# Editing a nanobody against a Bacillus manliponensis LytTR domain

A phenylalanine on a short strand marked this site on the target, the HTH LytTR-type domain-containing protein of Bacillus manliponensis. Nearby lay an asparagine-rich loop and a helix bearing leucines and a tyrosine. The binder was a nanobody of 118 residues. Every structure and binding outcome here was computed, not measured.

Target sequence: MTLFIAEEKLIIYRKSQINVIPVNEIIFIEKSNKDTLIHTRNKNFSVNYTLKDLELKLPSNFIRCHRSFIINMNLIFEMRNLNENCYSIQFNNCKKDALFNKDNIRKISYLQCLKN

Starting nanobody: QVQLVESGGGLVQAGGSLRLSCVVSGSISSLNAMGWYRQAPGKQRELVAAIIFNNITKYVDSVKGRFTISKDNAKKTVYLQMNSLKPEDTADYFCNLKSLLRPDVQVWGQGTQVTVSS

A model of the two together, with the target as the first chain:
Amino acid sequence: MTLFIAEEKLIIYRKSQINVIPVNEIIFIEKSNKDTLIHTRNKNFSVNYTLKDLELKLPSNFIRCHRSFIINMNLIFEMRNLNENCYSIQFNNCKKDALFNKDNIRKISYLQCLKN
Amino acid sequence: QVQLVESGGGLVQAGGSLRLSCVVSGSISSLNAMGWYRQAPGKQRELVAAIIFNNITKYVDSVKGRFTISKDNAKKTVYLQMNSLKPEDTADYFCNLKSLLRPDVQVWGQGTQVTVSS
């Protein structure tokens, strides 16, 4: 499996197929046990890349907000207090939420003012 | 490309209420922080209220409990409900949209004047 970004698309070369995913359709990416799952509006794509690997390849609007999540900041609908450690992230046109570790709030310069 | 048009300002007696509206035209998907700022003559422009995404709000201490920021996504409109107005609230009020990741990517409205008489 080979994965790269070209012309604002995430391209996944598999043995029997090629997936071409517009980067702006990627909602969030999660680590679930052994799998890395790329969530889009229509379908999900499992890849054998780590979140660390993908973080280095993705544009700057993708933020590693939690050990298990990378989120597309442009598609966030709401950010809610979940517990003492995390916010819950709800996205436009997506039933699944992601987690934002509160320690990572400094990665978003405008949101740092919320720590007051 | 993106334009902001404020309305709802005017002259009001102390203790009164006004609702400011900011209508947004164009695509705002990357502009995910919306706010109201104000500037009185001879003073610096200050943040009054902000709404981030659709639910996180922040207020300057002097307006907490009196002012409420909200938005209507269907109408592409951001509101500032101003209650219990005081003469010190007199200022020009500006709508602003910003990118959270790149705050220098932002748009300002033309402003709407609020005058609170005693």

Numbering is sequential along each chain, not by an antibody scheme. A script chose the edits, all in the binder. Each was made on the best design so far, called the template, and compared with it.

## Round 1: S29→Y

Binder S29, in CDR1, only grazed target N74. The prediction placed S29→Y above the template, and the edit was carried forward.

Y29 lay against target N24, N74 and L75 and formed a hydrogen bond with target N72. Tyrosine probably suited this asparagine-rich patch because its ring could cover surface beyond serine's reach while still offering a polar tip.

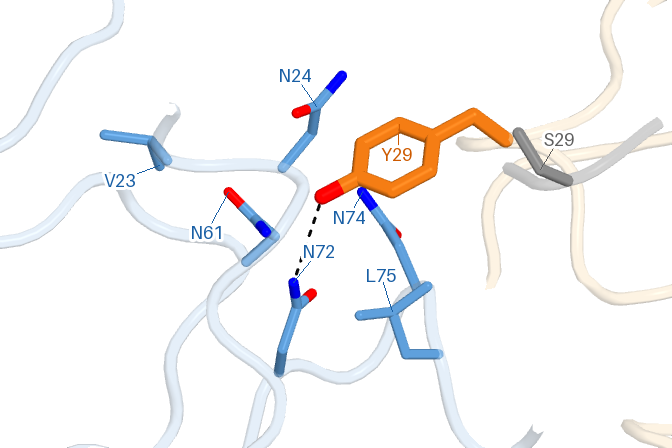
S29→Y near target N24, N72, N74 and L75, with the old side chain gray, the new one orange and target residues blue. These views use one predicted model apiece and draw its polar contacts as dashes; the discussion ignores those that don't recur across predictions.

## Round 2: N54→D

Binder N54, in CDR2, rested on target F77 and hydrogen-bonded to its backbone, both main chain to main chain and through a further bond. Versus the template, N54→D was predicted to be a far weaker binder, and it was dropped.

No reliable pose emerged. Aspartate has nearly the shape of asparagine, but it is charged and its side chain cannot donate a hydrogen bond. The edge of the target strand may have required that donor.

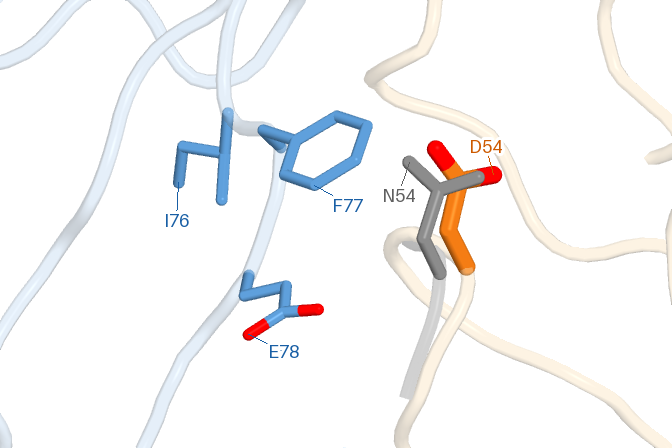
N54→D overlaid on the template's pose, beside target I76, F77 and E78.

## Round 3: L100→V

Binder L100, in CDR3, sat against target I108 and L111. With L100→V, engagement with the target was expected to improve, and this variant became the template.

V100 touched target Y110 instead, and binder F53 lost its contact with target M73. The shorter, branched side chain may have fitted better against the helix while keeping the position hydrophobic, though the contacts alone did not account for the gain.

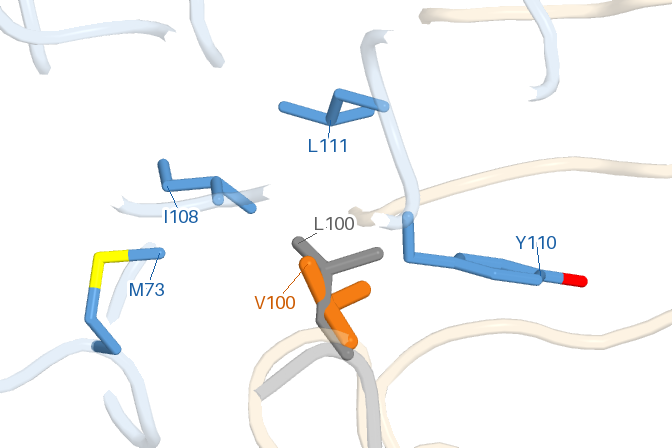
L100→V among target M73, I108, Y110 and L111.

## Round 4: F53→W

Binder F53, in CDR2, nestled against target I76 and M79. On evaluation, F53→W was predicted to bind much more weakly than the template, so phenylalanine stayed.

The variant could not be placed with confidence. Tryptophan is also aromatic, but its double ring is wider and includes a polar NH. This hydrophobic patch probably demanded a particular shape.

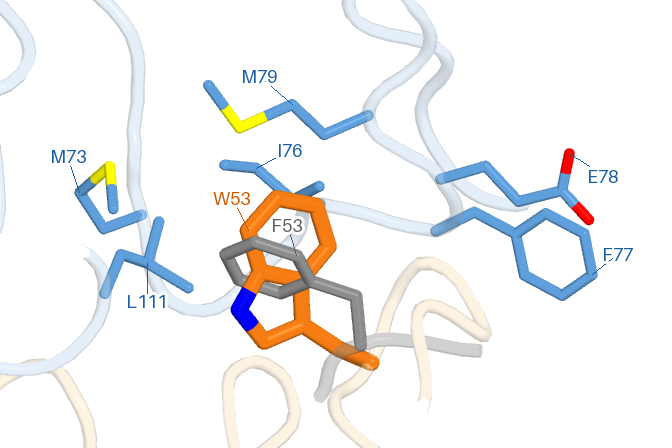
F53→W overlaid on the template's pose, near target M73, I76, M79 and L111.

## Round 5: N54→D

This edit came up again, now on the template carrying V100, where binder N54 still touched target F77 and bonded to its backbone. The variant lost a great deal of predicted affinity and was discarded.

Once more the model found no dependable pose. The same result on both templates supported the inference that a neutral amide suited this strand better than a carboxylate.

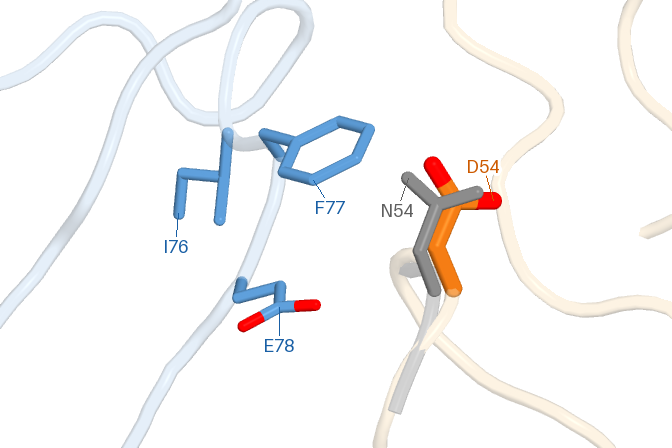
N54→D overlaid on the template's pose, with target I76, F77 and E78.

## Round 6: A33→V

Binder A33, in CDR1, had no consistent contact with the target. For predicted binding, A33→V was highly detrimental, and the template was unchanged.

No trustworthy complex was obtained, and there was no direct contact whose loss could explain it. Valine's extra methyl groups may have crowded the neighboring binder loops.

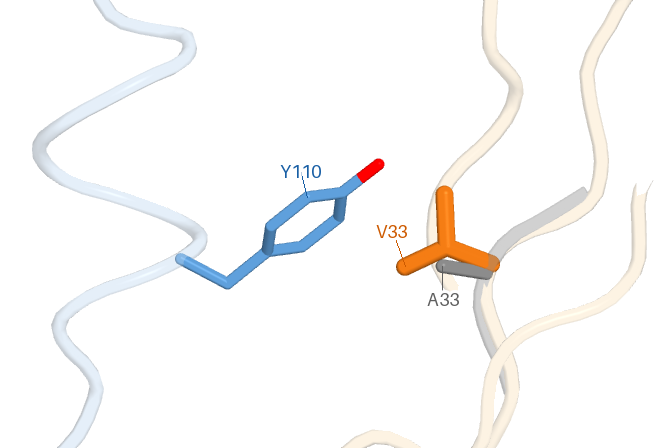
A33→V overlaid on the template's pose, with target Y110.

## Round 7: K98→V

Binder K98, in CDR3, likewise made no lasting contact with the target. The prediction put K98→V far below the template, and it was not kept.

V98 touched target Q112, but the binding pose shifted. Binder Y29 lost its hydrogen bond to target N72 and its contacts with target N24 and N74. Lysine may have helped set the arrangement of the loops, and the new contact apparently did not repay the disturbance in CDR1.

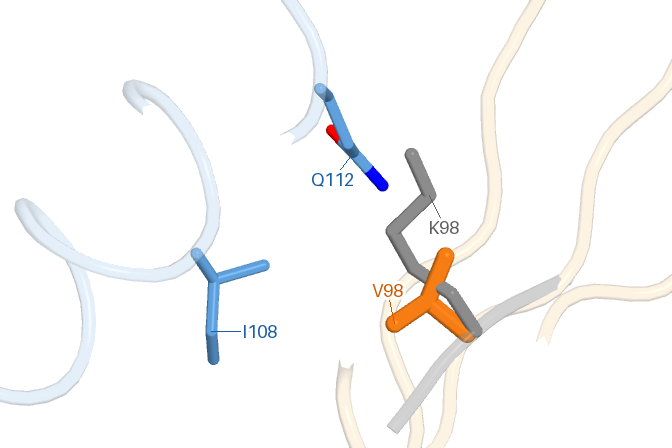
K98→V near target I108 and Q112, with the old binder overlaid on the new pose.

## Round 8: I52→L

Binder I52, in CDR2, leaned on L111 and L114 of the target helix. Against the template, I52→L was modelled as a much weaker binder and was set aside.

Its pose was left uncertain. Leucine matches isoleucine in size and is similarly hydrophobic, but it branches one carbon farther from the backbone. The fit against the target leucines probably depended on exact side-chain shape.

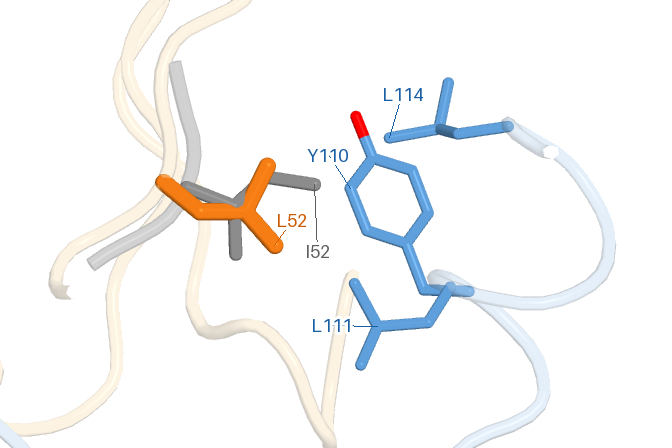
I52→L overlaid on the template's pose, facing target Y110, L111 and L114.

## Round 9: Y29→L

Binder Y29 covered target N24, N74 and L75 and hydrogen-bonded to target N72. With Y29→L, engagement was expected to be severely impaired, so tyrosine remained.

L29 only brushed target N74 and L75, and the contacts with target N24 and N72 were gone, although binder F53 regained target M73. Together with the original serine, this suggested that the patch favored tyrosine's combination of reach, flat ring and hydroxyl.

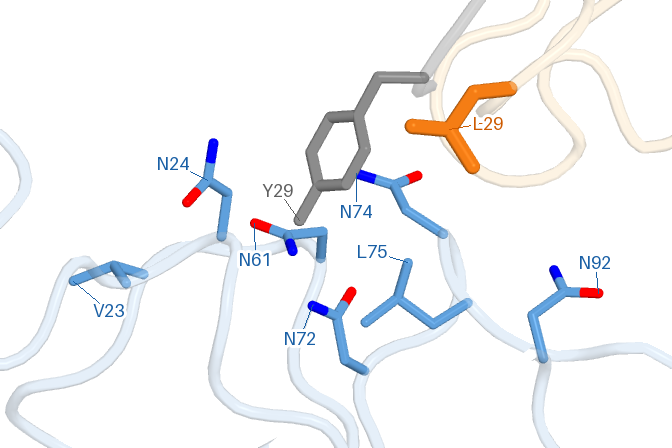
Y29→L near target N24, N72, N74 and L75.

## Round 10: I52→T

Binder I52 was again the site, with its contacts to target L111 and L114. The I52→T variant was computed to bind far more weakly than the template and was dropped.

The model settled on no reliable pose. Threonine keeps isoleucine's branch point but is shorter and polar. Since leucine had also fared poorly, the position seemed to need both the branching and the hydrophobic bulk of isoleucine.

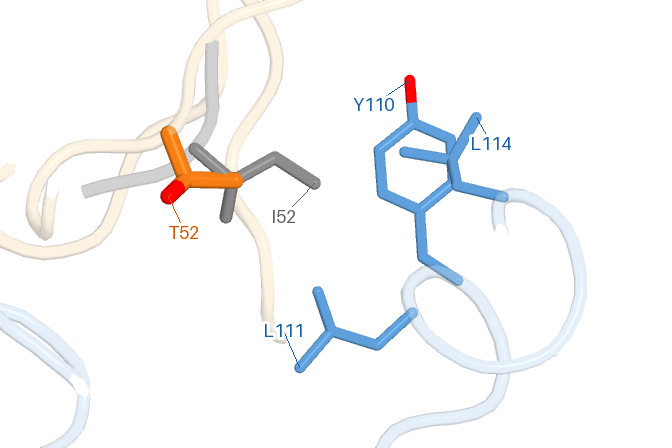
I52→T overlaid on the template's pose, facing target Y110, L111 and L114.

## Round 11: L101→E

Binder L101, in CDR3, was seated against target N61, I63 and M73. The L101→E variant lost predicted affinity by a wide margin, and leucine was retained.

There was no credible pose to inspect. Glutamate would bring a charge against the nonpolar side chains of target I63 and M73, probably giving up water without finding a compensating partner.

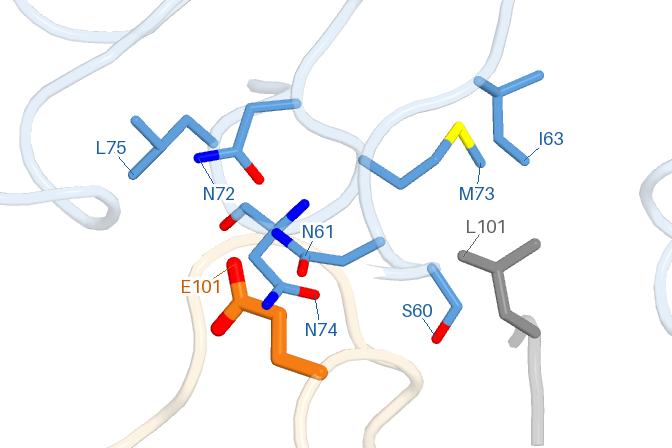
L101→E overlaid on the template's pose, near target N61, I63 and M73.

## Round 12: P103→D

Binder P103, in CDR3, had no persistent contact with the target. For predicted binding, P103→D was detrimental, and the template stood.

D103 made a marginal contact with target S109, and binder F53 regained target M73. However, binder Y29 lost target N24 and N74 and its hydrogen bond to target N72. Proline restricts the backbone, so replacing it may have loosened CDR3 and altered how the other loops met the target.

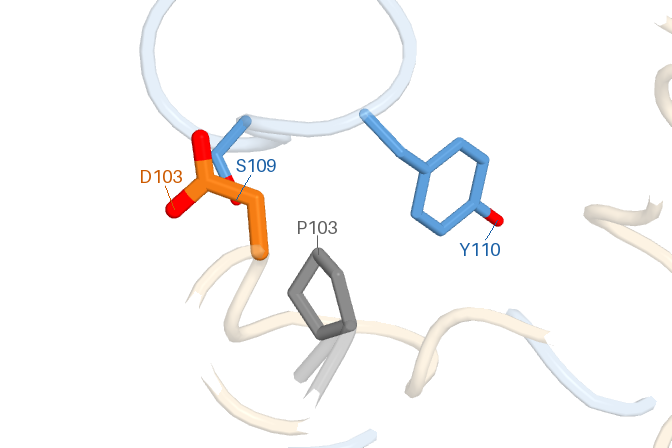
P103→D beside target S109 and Y110.

## Round 13: S30→F

Binder S30, in CDR1, lightly touched target N74. The prediction ranked S30→F far below the template, and it was not carried forward.

The variant yielded no convincing pose. An aromatic ring had helped at the adjacent binder position 29, but this position may have had little room for anything beyond serine.

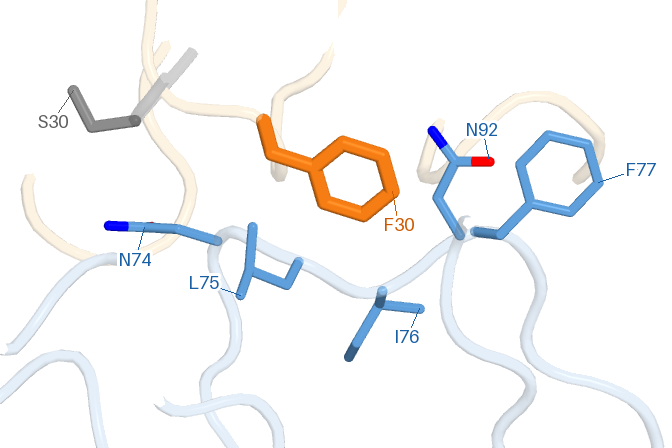
S30→F overlaid on the template's pose, near target N74, L75, I76 and F77.

## Round 14: N55→E

Binder N55, in CDR2, lay against target E78 and hydrogen-bonded to the backbone of target M79. Compared with the template, N55→E was predicted to be a far weaker binder and was discarded.

Its placement was unreliable. A longer side chain without the amide probably could not reproduce the bond to the target backbone. Repulsion from target E78 may have added to the cost.

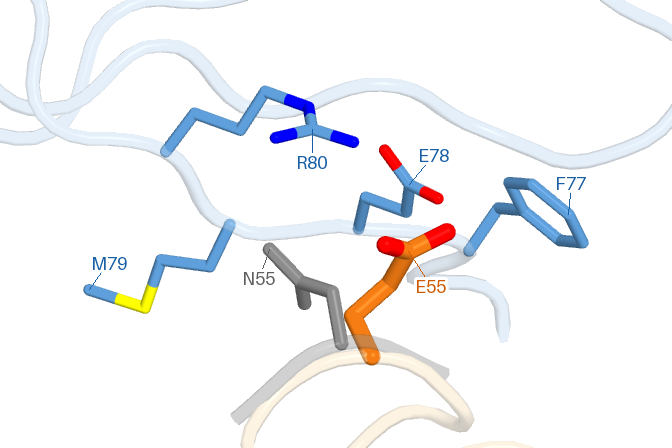
N55→E overlaid on the template's pose, along target F77, E78, M79 and R80.

## Round 15: N55→R

This edit also replaced binder N55, the partner of target E78 and the M79 backbone. With N55→R, engagement was expected to fall sharply, so asparagine stayed.

Again no pose could be trusted. Arginine might in principle pair with target E78, yet both charges had now done poorly here. That pointed to the length and hydrogen-bond geometry of asparagine more than to electrostatics.

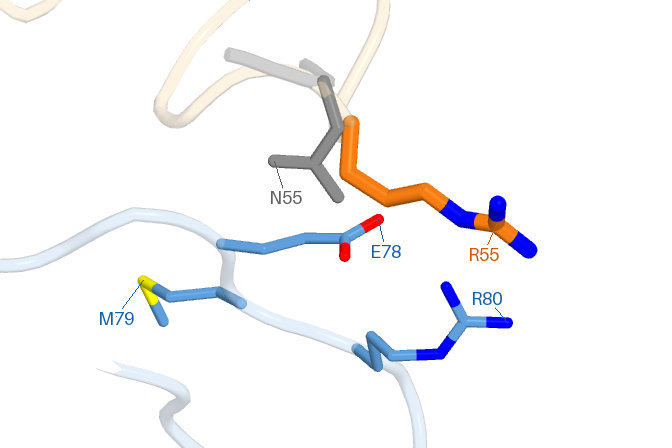
N55→R near target E78, M79 and R80.

## Round 16: S30→T

Binder S30 had only its faint contact with target N74. On evaluation, S30→T was predicted to bind much more weakly than the template and was dropped.

T30 skimmed target N74 just as serine had, so the contacts did not explain the loss. Taken with the phenylalanine result, it suggested that even an added methyl group might disturb this part of CDR1.

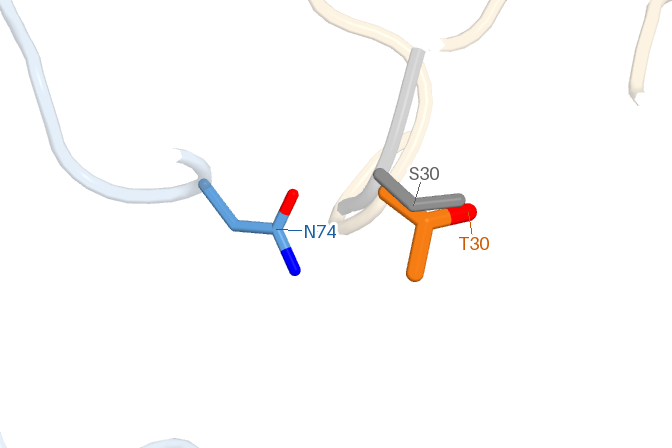
S30→T beside target N74.

## Round 17: N55→Y

Binder N55 still sat on target E78 and bonded to the backbone of target M79. The N55→Y variant lost much of its predicted affinity, and the template was kept.

No well-defined complex resulted. Acidic, basic and aromatic replacements had all been unfavorable, and all were larger than asparagine. A compact amide probably met the target backbone at a distance that none of them could match.

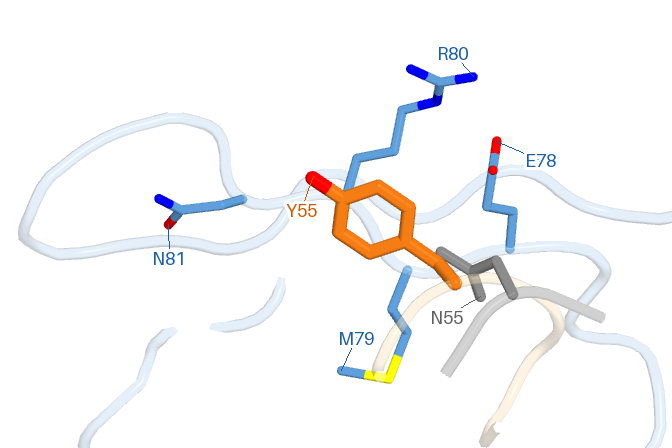
N55→Y near target E78, M79, R80 and N81.

## Round 18: F53→L

Binder F53 rested on target I76 and M79. For predicted binding, F53→L was strongly detrimental, and it was not adopted.

The model could not position this variant reliably. With both the smaller leucine and the larger tryptophan disfavored, the patch seemed to select for the size and flatness of a phenyl ring.

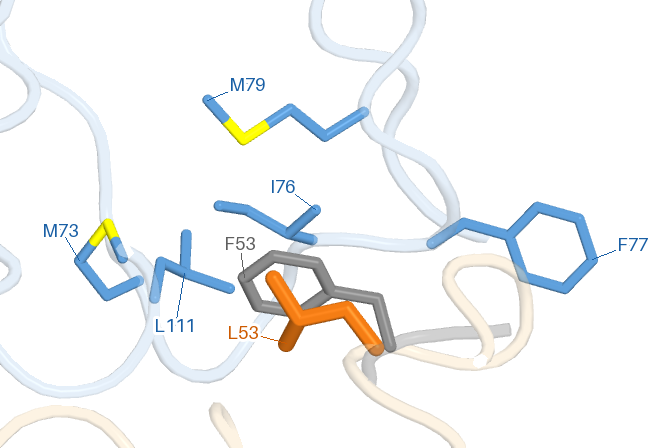
F53→L overlaid on the template's pose, near target M73, I76, M79 and L111.

## The best design and what the target favors

The best design was the template from round 3, carrying S29→Y + L100→V. It was predicted to bind far better than the starting nanobody, and its interface was modelled with moderate confidence.

Final nanobody: QVQLVESGGGLVQAGGSLRLSCVVSGSIYSLNAMGWYRQAPGKQRELVAAIIFNNITKYVDSVKGRFTISKDNAKKTVYLQMNSLKPEDTADYFCNLKSVLRPDVQVWGQGTQVTVSS

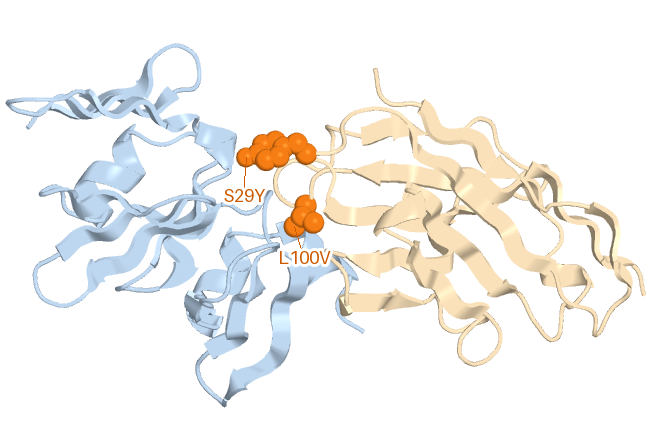
The whole final complex, with the target pale blue, the binder pale orange and the side chains changed by S29→Y + L100→V as orange spheres.

The predictions favored a CDR2 closely fitted to the target's strand and helix. Binder N54 and N55 supplied compact, neutral amides at the backbone of target F77 and M79. Binder position 53 preferred phenylalanine against target I76 and M79, and position 52 preferred isoleucine against target L111 and L114. Binder I56 on target M79 and binder K58 on target L114 also contributed contacts, but were never varied.

In CDR1, the predictions favored tyrosine at binder position 29, reaching target N24, N72, N74 and L75, with a small serine at position 30. Binder N32, also untested, hydrogen-bonded to the backbone of target M73 in the final model. In CDR3, they favored valine at position 100 against target Y110, and a hydrophobic leucine at 101 against target N61, I63 and M73.

The predictions argued against charge at binder positions 54, 55 and 101, added bulk at 30, 33 and 55, and even similar hydrophobic residues at 52 and 53. They also favored leaving binder A33, K98 and P103 alone, since the replacement tried at each lowered predicted binding although none had steadily touched the target.